# Stepwise substitutions in a nanobody against a Streptomyces DUF2795 domain-containing protein

## Target, site and starting sequence

The target was a DUF2795 domain-containing protein from Streptomyces; the sequence used may represent one domain of a longer protein. "DUF" denotes a domain of unknown function.

Target sequence: MYLPVGPVRRADRQDHQDSEETAMASISPIDLQKALKGAEYPASRDDLVTLARDNGADDTLVEKLADAPTDEFDGPNDVQKAVFGNE

The binder was a nanobody, a single-domain antibody fragment that contacts its target mainly through three loops, CDR1 to CDR3. Residues are numbered sequentially along each chain.

Starting nanobody sequence: QVQLVETGGGLVQAGGSLRLSCVASGGTSSISAMGWFRQAPGKERDFVAGISIKSGFTYYQDSVKGRFTISRDNAKNTVYLQMNSLKPEDTAVYYCKARVRIPGSRYDSVPVWGRGTLVTVSS

Co-folded model of the target and the binder:
Amino acid sequence: MYLPVGPVRRADRQDHQDSEETAMASISPIDLQKALKGAEYPASRDDLVTLARDNGADDTLVEKLADAPTDEFDGPNDVQKAVFGNE
Amino acid sequence: QVQLVETGGGLVQAGGSLRLSCVASGGTSSISAMGWFRQAPGKERDFVAGISIKSGFTYYQDSVKGRFTISRDNAKNTVYLQMNSLKPEDTAVYYCKARVRIPGSRYDSVPVWGRGTLVTVSS
């Protein structure tokens, strides 16, 4: 149809950008590396959860750390197993 | 609230097998992780195997990997530890542990422990 419909639609574009970042089904190793910048090992699960939150990590990543059944991590490889599972 | 009851411990010869069970009751929808720890006489309590409830990911101490298998009932209230190729150094009290989410908290949880079940592996 030939009528330009009323008001501007440009404002809606910013909402589209936000939705893609939060809907990730998988967490990348780079996301984990950023989340745990400054970690010192061995580290408790609770300390890594706090660090990841302070580093601005996505809530899904923080939840995976918080859901780990172990209380302490001896190194980065143990944390990768908690977030990504066994390879 | 959440309560854990372990069964399946006992005396077994080296090379044998046992299956431990941990039944959870109470507010089980708040459980975020379940697993097994063990404590030998004079030793600290050590992680053995666990499972994250949402992801289903399983975790094993290196010394038991390939010999022990953790699994969970479809009802999500019971976890099992199948222990194969048992060695005398596996002798310990085995404790079930759950992490229980604090109401209203997205990340915070507290541990809940079972009373333990004794596993003795004779040489």

All structures and binding outcomes described here were computed from modeled complexes of the two proteins, not measured.

The modeled site combined helical surface with loops. Acidic target residues (Asp59, Glu63, Asp67 and Asp71) were interspersed with basic ones (Arg45, Arg53 and Lys81), and Pro69 offered a nonpolar patch. In the starting complex, binder Arg106 in CDR3 formed salt bridges with target Asp59 and Glu63, while its neighbor Tyr107 packed against Arg53, Asp59, Val62 and Glu63. Binder Lys54 in CDR2 paired with Glu63. Binder Ala33, Phe47 and Tyr59 all touched Pro69.

Each round tested one or two substitutions against the parent sequence, meaning the best design up to that point.

## Gly50Ile with Arg106Tyr

The first round combined two substitutions in the starting sequence, Gly50Ile in CDR2 and Arg106Tyr in CDR3. Predicted affinity decreased sharply, and the parent sequence was retained. Gly50 had made only slight contact with target Pro69, whereas Arg106 had bridged Asp59 and Glu63. With both changes present, the model gave no dependable placement of the binder, so the new contacts could not be read. The round could not show which substitution was responsible.

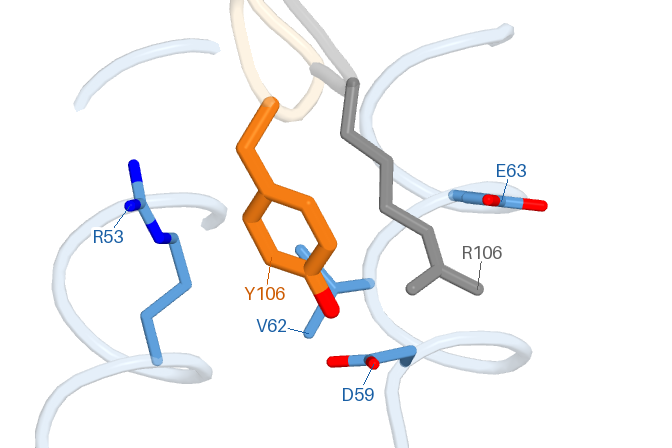
Close-up of Arg106Tyr laid onto the earlier pose, with the old side chain gray, the new one orange, and target Arg53, Asp59, Val62 and Glu63 blue. Only one of the repeated predictions is pictured each time, with dashes for its possible hydrogen bonds; the text goes by what most predictions agree on, which may be fewer bonds.

## Tyr59Thr with Tyr107Phe

This round paired Tyr59Thr in CDR2 with Tyr107Phe in CDR3. Predicted affinity increased, and both substitutions were carried forward. Tyr59 had packed on target Pro69, Lys81 and Ala82; Thr59 kept only a light contact with Pro69. Phe107 lost the hydrogen bond to Asp59 but held the packing on Arg53, Asp59, Val62 and Glu63. Nearby, binder Phe57 gained contacts with Pro69 and Lys81. Aromatic packing at 107 evidently did not depend on the hydroxyl, but the gain could not be assigned to either substitution.

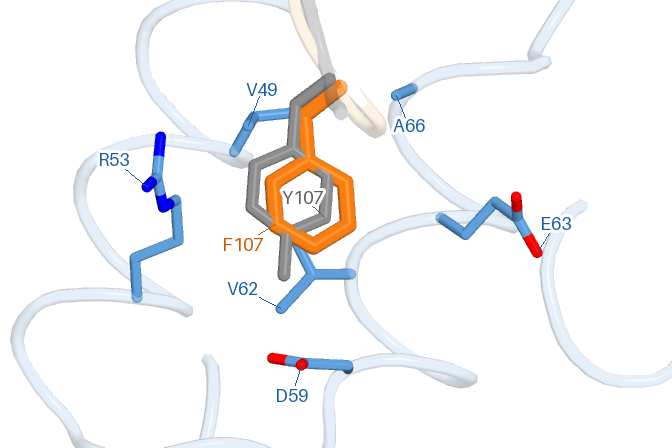
Close-up of Tyr107Phe with target Val49, Arg53, Asp59, Val62, Glu63 and Ala66.

## Phe107Gln

Phe107Gln replaced the CDR3 aromatic with a polar, uncharged side chain. Predicted affinity fell sharply, leaving the parent sequence in place. Phe107 had packed on target Arg53, Asp59, Val62 and Glu63; with Gln107 the model no longer settled on a reliable pose. A likely reason is that glutamine could not replace the broad nonpolar surface of the phenyl ring.

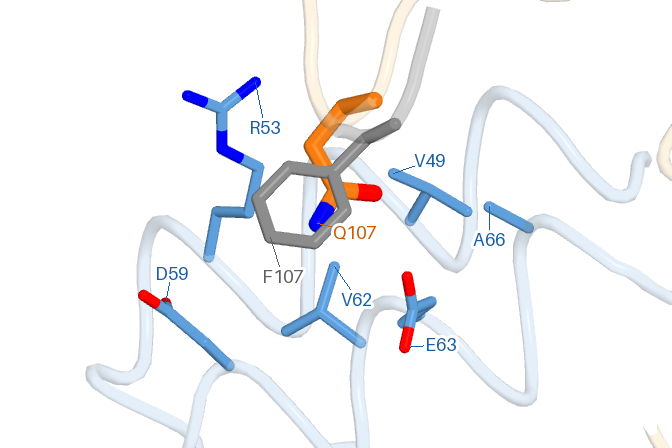
Close-up of Phe107Gln laid onto the earlier pose, with target Val49, Arg53, Asp59, Val62, Glu63 and Ala66.

## Gly50Met

Gly50Met put a long, flexible side chain into CDR2. The result was a large decrease in predicted affinity, and the parent sequence stood. Glycine had only grazed target Pro69, so little direct contact was at stake, yet the modeled binder lost its well-defined position. The added bulk probably did not fit where glycine had lain close to the target.

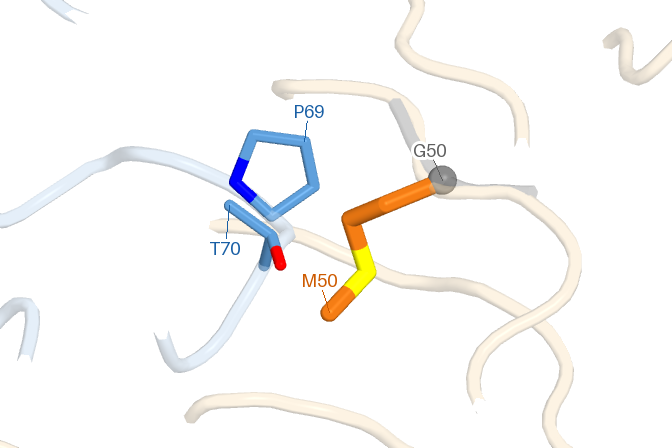
Close-up of Gly50Met laid onto the earlier pose, with target Pro69 and Thr70.

## Arg106Tyr

Here Arg106Tyr was tested alone, in the parent carrying Thr59 and Phe107. Predicted affinity dropped sharply, and Arg106 was retained. The arginine had packed on target Asp59 and formed salt bridges with both Asp59 and Glu63. Tyrosine carries no positive charge to answer those two acids, which probably contributed to the loss of a trustworthy pose. Together with the preceding round, this showed that a large side chain at 50 or tyrosine at 106 could each be harmful on its own.

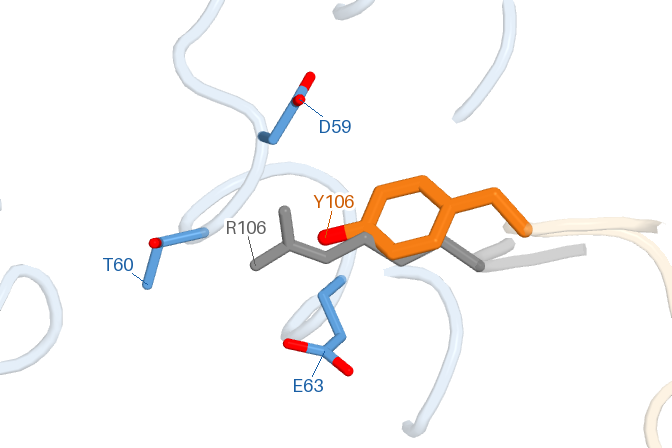
Close-up of Arg106Tyr with target Asp59, Thr60 and Glu63.

## Lys54Tyr with Phe107Val

Lys54Tyr in CDR2 was combined with Phe107Val in CDR3. Predicted affinity decreased by a large margin, so neither substitution was adopted. Lys54 had formed a salt bridge with target Glu63, and Phe107 had packed on Arg53, Asp59, Val62 and Glu63. The model offered no firm pose for the double variant. Tyrosine removed a positive charge and valine removed an aromatic ring, but their separate effects remained unresolved.

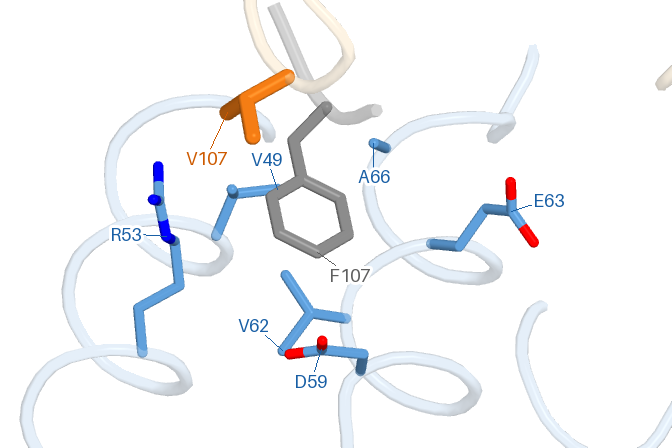
Close-up of Phe107Val laid onto the earlier pose, with target Val49, Arg53, Asp59, Val62, Glu63 and Ala66.

## Arg106His

Arg106His returned to the CDR3 arginine facing target Asp59 and Glu63. Predicted affinity was much lower, and the parent sequence was unchanged. Arginine had bridged both acids; with histidine, no binding pose could be trusted. Histidine is smaller and usually mostly uncharged at neutral pH, so it was probably a weak substitute for arginine's lasting positive charge.

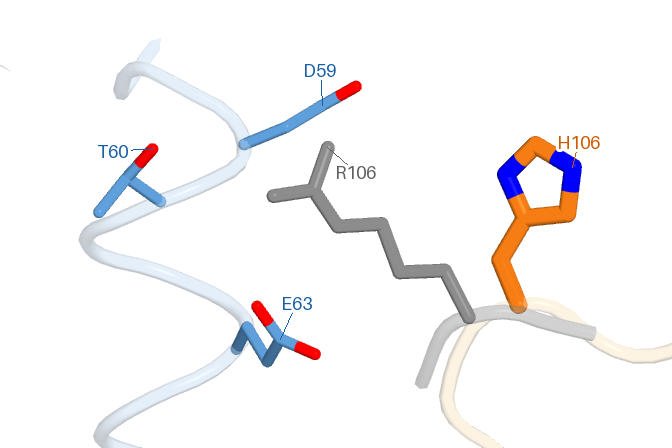
Close-up of Arg106His with target Asp59, Thr60 and Glu63.

## Ser32Arg

Ser32Arg introduced a long, positively charged side chain into CDR1. Predicted affinity increased, and Arg32 entered the parent sequence. Ser32 had made only marginal contact with target Asp67, whereas Arg32 formed a salt bridge with it and packed on Ala66. Elsewhere, binder Arg99 gave up its salt bridge with Asp71 and hydrogen-bonded to the backbone of Ala66 and Ala68. The new charge pairing with Asp67 is a plausible source of the improvement.

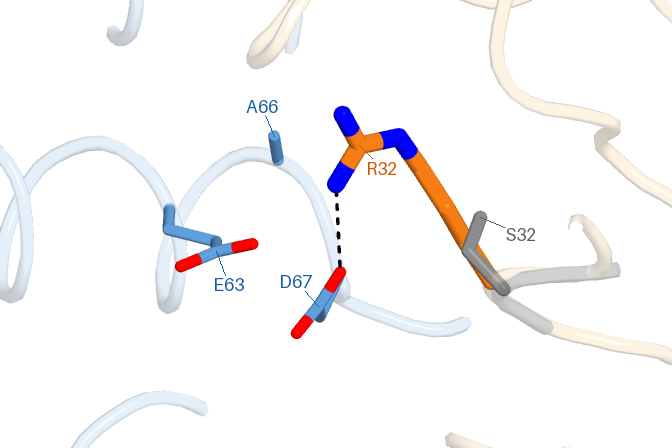
Close-up of Ser32Arg with target Glu63, Ala66 and Asp67.

## Phe107Leu

Phe107Leu exchanged the aromatic ring for a branched aliphatic side chain. Predicted affinity decreased, and phenylalanine was kept. Leu107 still packed on target Val49, Arg53 and Val62, but packing on Asp59 and Glu63 was gone. The binder also shifted, and Arg106 no longer packed on Glu63. Leucine is nonpolar but lacks the flat aromatic face, which may explain why it was a poorer replacement.

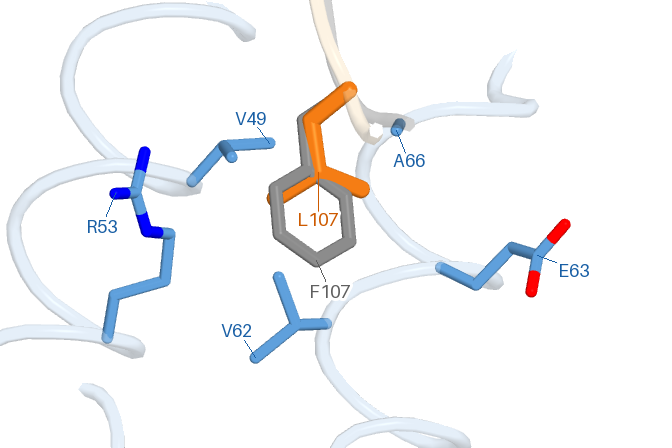
Close-up of Phe107Leu, with the old binder laid onto the new pose and target Val49, Arg53, Val62, Glu63 and Ala66.

## Arg99Asn

Arg99Asn replaced a charged CDR3 side chain with a shorter, neutral, polar one. Predicted affinity increased, and Asn99 was carried forward. Arg99 had packed on target Arg45 despite the like charge and hydrogen-bonded to the backbone of Ala66 and Ala68. Asn99 made only light contacts with Arg45, Ala68 and Asp71. The improvement despite fewer contacts may reflect relief from the repulsion between the two arginines.

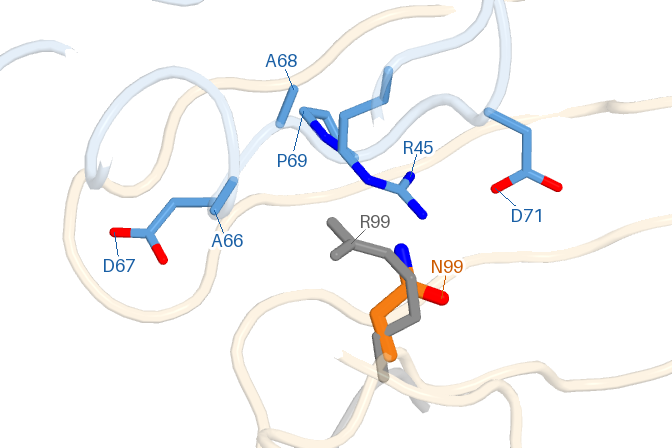
Close-up of Arg99Asn with target Arg45, Ala66, Asp67, Ala68, Pro69 and Asp71.

## Phe57Val

Phe57Val reduced a large aromatic side chain in CDR2 to a small aliphatic one. Predicted affinity rose, and Val57 joined the parent sequence. Phe57 had packed on target Pro69, Lys81, Ala82 and Gly85; Val57 only brushed Ala82, Val83, Phe84 and Gly85. Meanwhile, other binder residues gained packing: Phe37 on Asp71, Phe47 on Pro69 and Ser52 on Asp67. The smaller side chain may have allowed the rest of the interface to settle more closely.

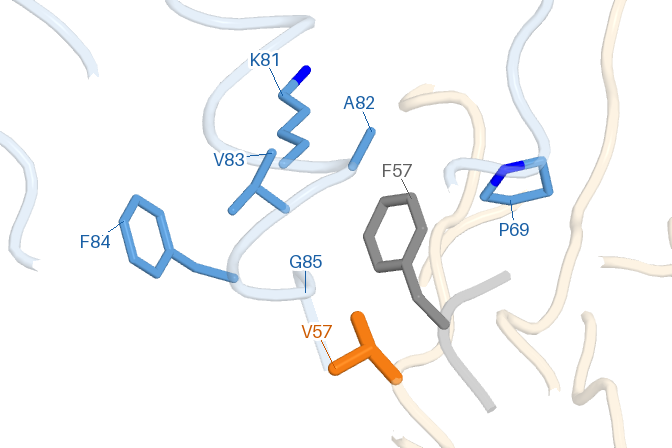
Close-up of Phe57Val with target Pro69, Lys81, Ala82, Val83, Phe84 and Gly85.

## Gly50Ala

Gly50Ala added a single methyl group to the CDR2 glycine. Predicted affinity decreased, and Gly50 was retained. Ala50 gained packing on target Pro69, and Val57 and Thr59 also gained contacts. However, Phe37 lost Asp71, Phe47 lost Pro69 and Ser52 lost its packing on Asp67. Even this small addition seemed to disturb neighboring contacts, in keeping with the poor results for larger side chains.

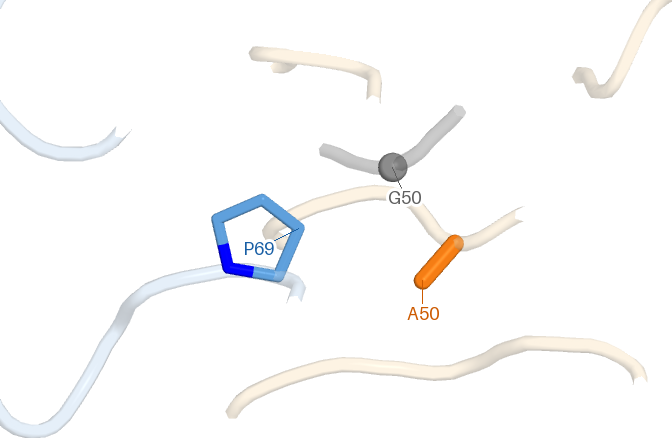
Close-up of Gly50Ala with target Pro69.

## Phe107Tyr

Phe107Tyr restored the tyrosine originally present in CDR3, now in the updated parent. Predicted affinity was essentially unchanged, and Phe107 stayed. Both residues packed on target Val49, Arg53, Val62, Glu63 and Ala66; tyrosine lost only the packing on Asp59. The shared aromatic ring appeared to matter more than the hydroxyl. This hinted that Tyr59Thr may have driven much of the earlier paired gain, although the surrounding sequence had since changed.

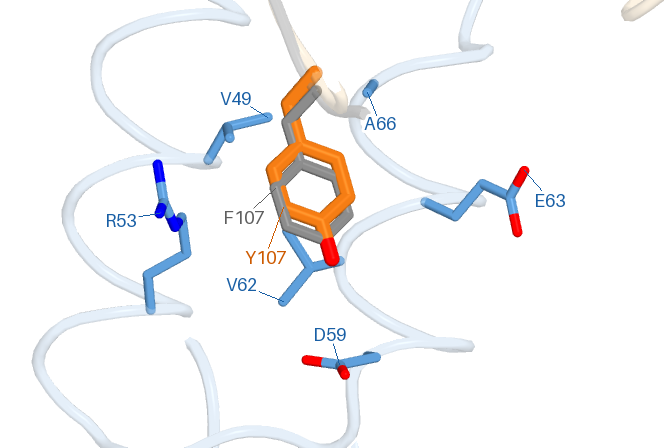
Close-up of Phe107Tyr with target Val49, Arg53, Asp59, Val62, Glu63 and Ala66.

## Ile51Met

Ile51Met exchanged one nonpolar CDR2 side chain for another. Predicted affinity held about level, and the parent sequence was kept. Both side chains made only faint contact with target Pro69. With so little interaction before or after, a near-neutral result was unsurprising.

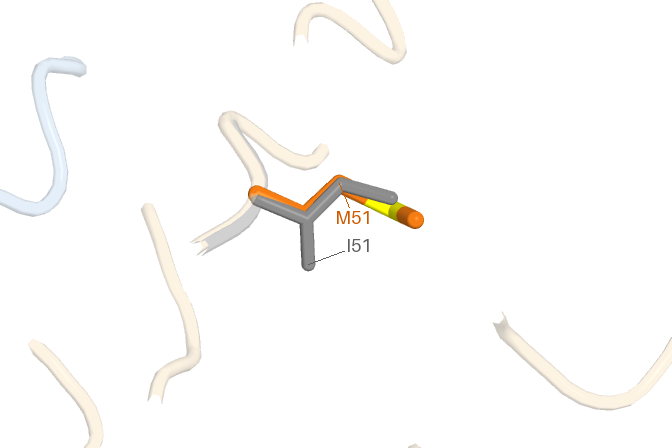
Close-up of Ile51Met, with no target residue close enough to be drawn.

## Asn99Asp

Asn99Asp placed a negative charge at the CDR3 position. Predicted affinity decreased, so asparagine remained. Asn99 had hydrogen-bonded to the backbone of target Ala68; Asp99 instead formed a salt bridge with Arg45 and packed on it. Binder Ala33 and Phe47 lost contact with Pro69, and Phe37 lost Asp71. Those losses may have outweighed the new charge pair, but the contacts alone did not settle the matter.

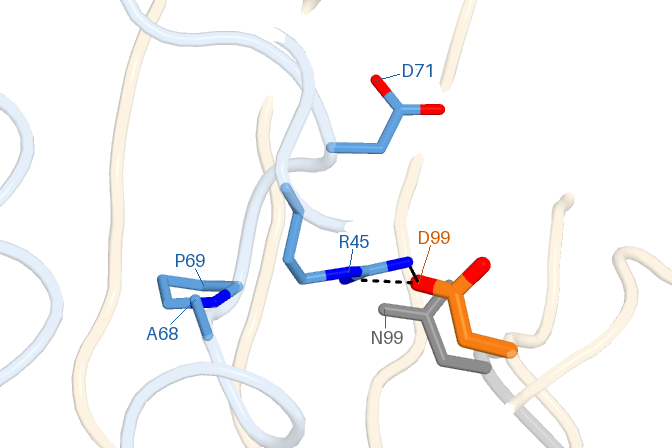
Close-up of Asn99Asp with target Arg45, Ala68, Pro69 and Asp71.

## Ala33Tyr

Ala33Tyr enlarged a small CDR1 side chain. Predicted affinity decreased markedly, and Ala33 was retained. Alanine had packed on target Pro69; tyrosine packed on Ala68, Pro69, Thr70 and Asp71 and hydrogen-bonded to Asp71. Yet the whole binder shifted, and Phe37, Phe47 and Ser52 lost packing on Asp71, Pro69 and Asp67, respectively. The bulk of tyrosine probably forced this rearrangement, whose cost exceeded its local gains.

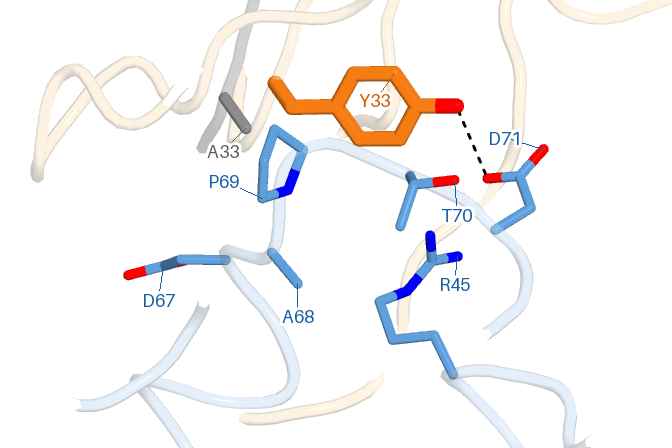
Close-up of Ala33Tyr with target Arg45, Asp67, Ala68, Pro69, Thr70 and Asp71.

## Ser52Tyr

Ser52Tyr put a large aromatic side chain in CDR2. It brought a steep decrease in predicted affinity, and the parent sequence remained. Ser52 had packed on target Asp67 and hydrogen-bonded to its backbone. Tyr52 reached the backbone of Lys64 and Ala82 and packed more widely, but Arg32 lost Ala66, Lys54 lost its salt bridge with Glu63, and Lys65 lost Glu87. The larger side chain probably displaced these established partners.

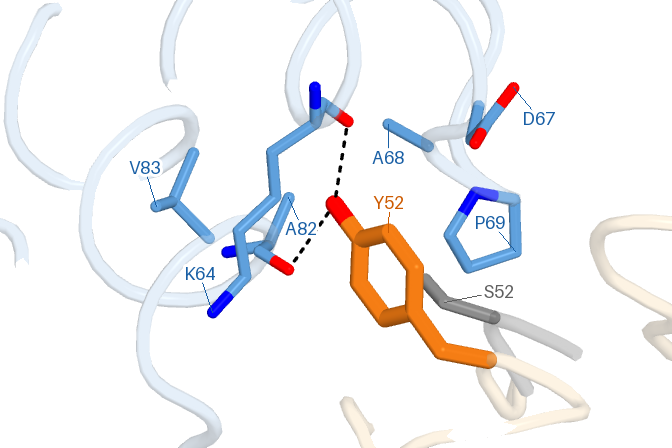
Close-up of Ser52Tyr with target Lys64, Asp67, Ala68, Pro69, Ala82 and Val83.

## Asn99Trp

Asn99Trp introduced the bulkiest natural side chain into CDR3. Predicted affinity decreased strongly, and Asn99 was retained. The asparagine's hydrogen bond to the backbone of target Ala68 was replaced by no interpretable arrangement, since the model gave no convincing pose. Tryptophan was probably too large for this position.

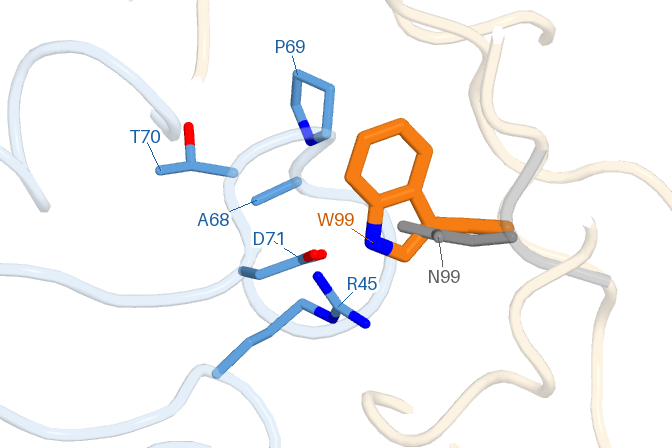
Close-up of Asn99Trp laid onto the earlier pose, with target Arg45, Ala68, Pro69, Thr70 and Asp71.

## Final sequence

The best design carried Ser32Arg, Phe57Val, Tyr59Thr, Arg99Asn and Tyr107Phe. Its predicted affinity was far higher than that of the starting nanobody, and its modeled interface was confident. Whether it binds in reality is unknown.

Final nanobody sequence: QVQLVETGGGLVQAGGSLRLSCVASGGTSSIRAMGWFRQAPGKERDFVAGISIKSGVTTYQDSVKGRFTISRDNAKNTVYLQMNSLKPEDTAVYYCKANVRIPGSRFDSVPVWGRGTLVTVSS

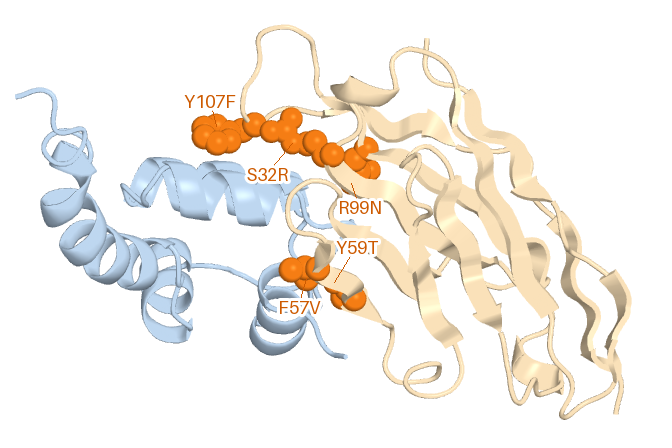
The whole final complex, with the target pale blue, the binder pale orange, and side chains that differ from the start shown as orange spheres.

## What this target wants from a binder

The predictions favor positive charge where the target is acidic. Arginine at binder position 106 faced target Asp59 and Glu63, and neither tyrosine nor histidine replaced it. Arginine at 32 suited Asp67. Lys54 paired with Glu63, but its importance is less certain because it was replaced only alongside Phe107.

Position 107 favors an aromatic ring against Val49, Arg53, Val62 and Glu63. Phenylalanine and tyrosine performed about equally, leucine was worse and glutamine much worse; valine was tested only in a pair.

Around Pro69 and Asp67, the predictions favor compact side chains: glycine at 50, alanine at 33 and serine at 52. Valine was preferred to phenylalanine at 57. Threonine at 59 is promising, but its benefit was never isolated. At 51, isoleucine and methionine were interchangeable.

Near Arg45 and Ala68, position 99 favors small, neutral, polar asparagine over arginine, aspartate or tryptophan. What to avoid is bulk in the closely fitted CDR1 and CDR2 positions, positive charge beside Arg45, and loss of charge opposite Asp59 and Glu63. New local contacts were not enough when they disrupted the surrounding interface.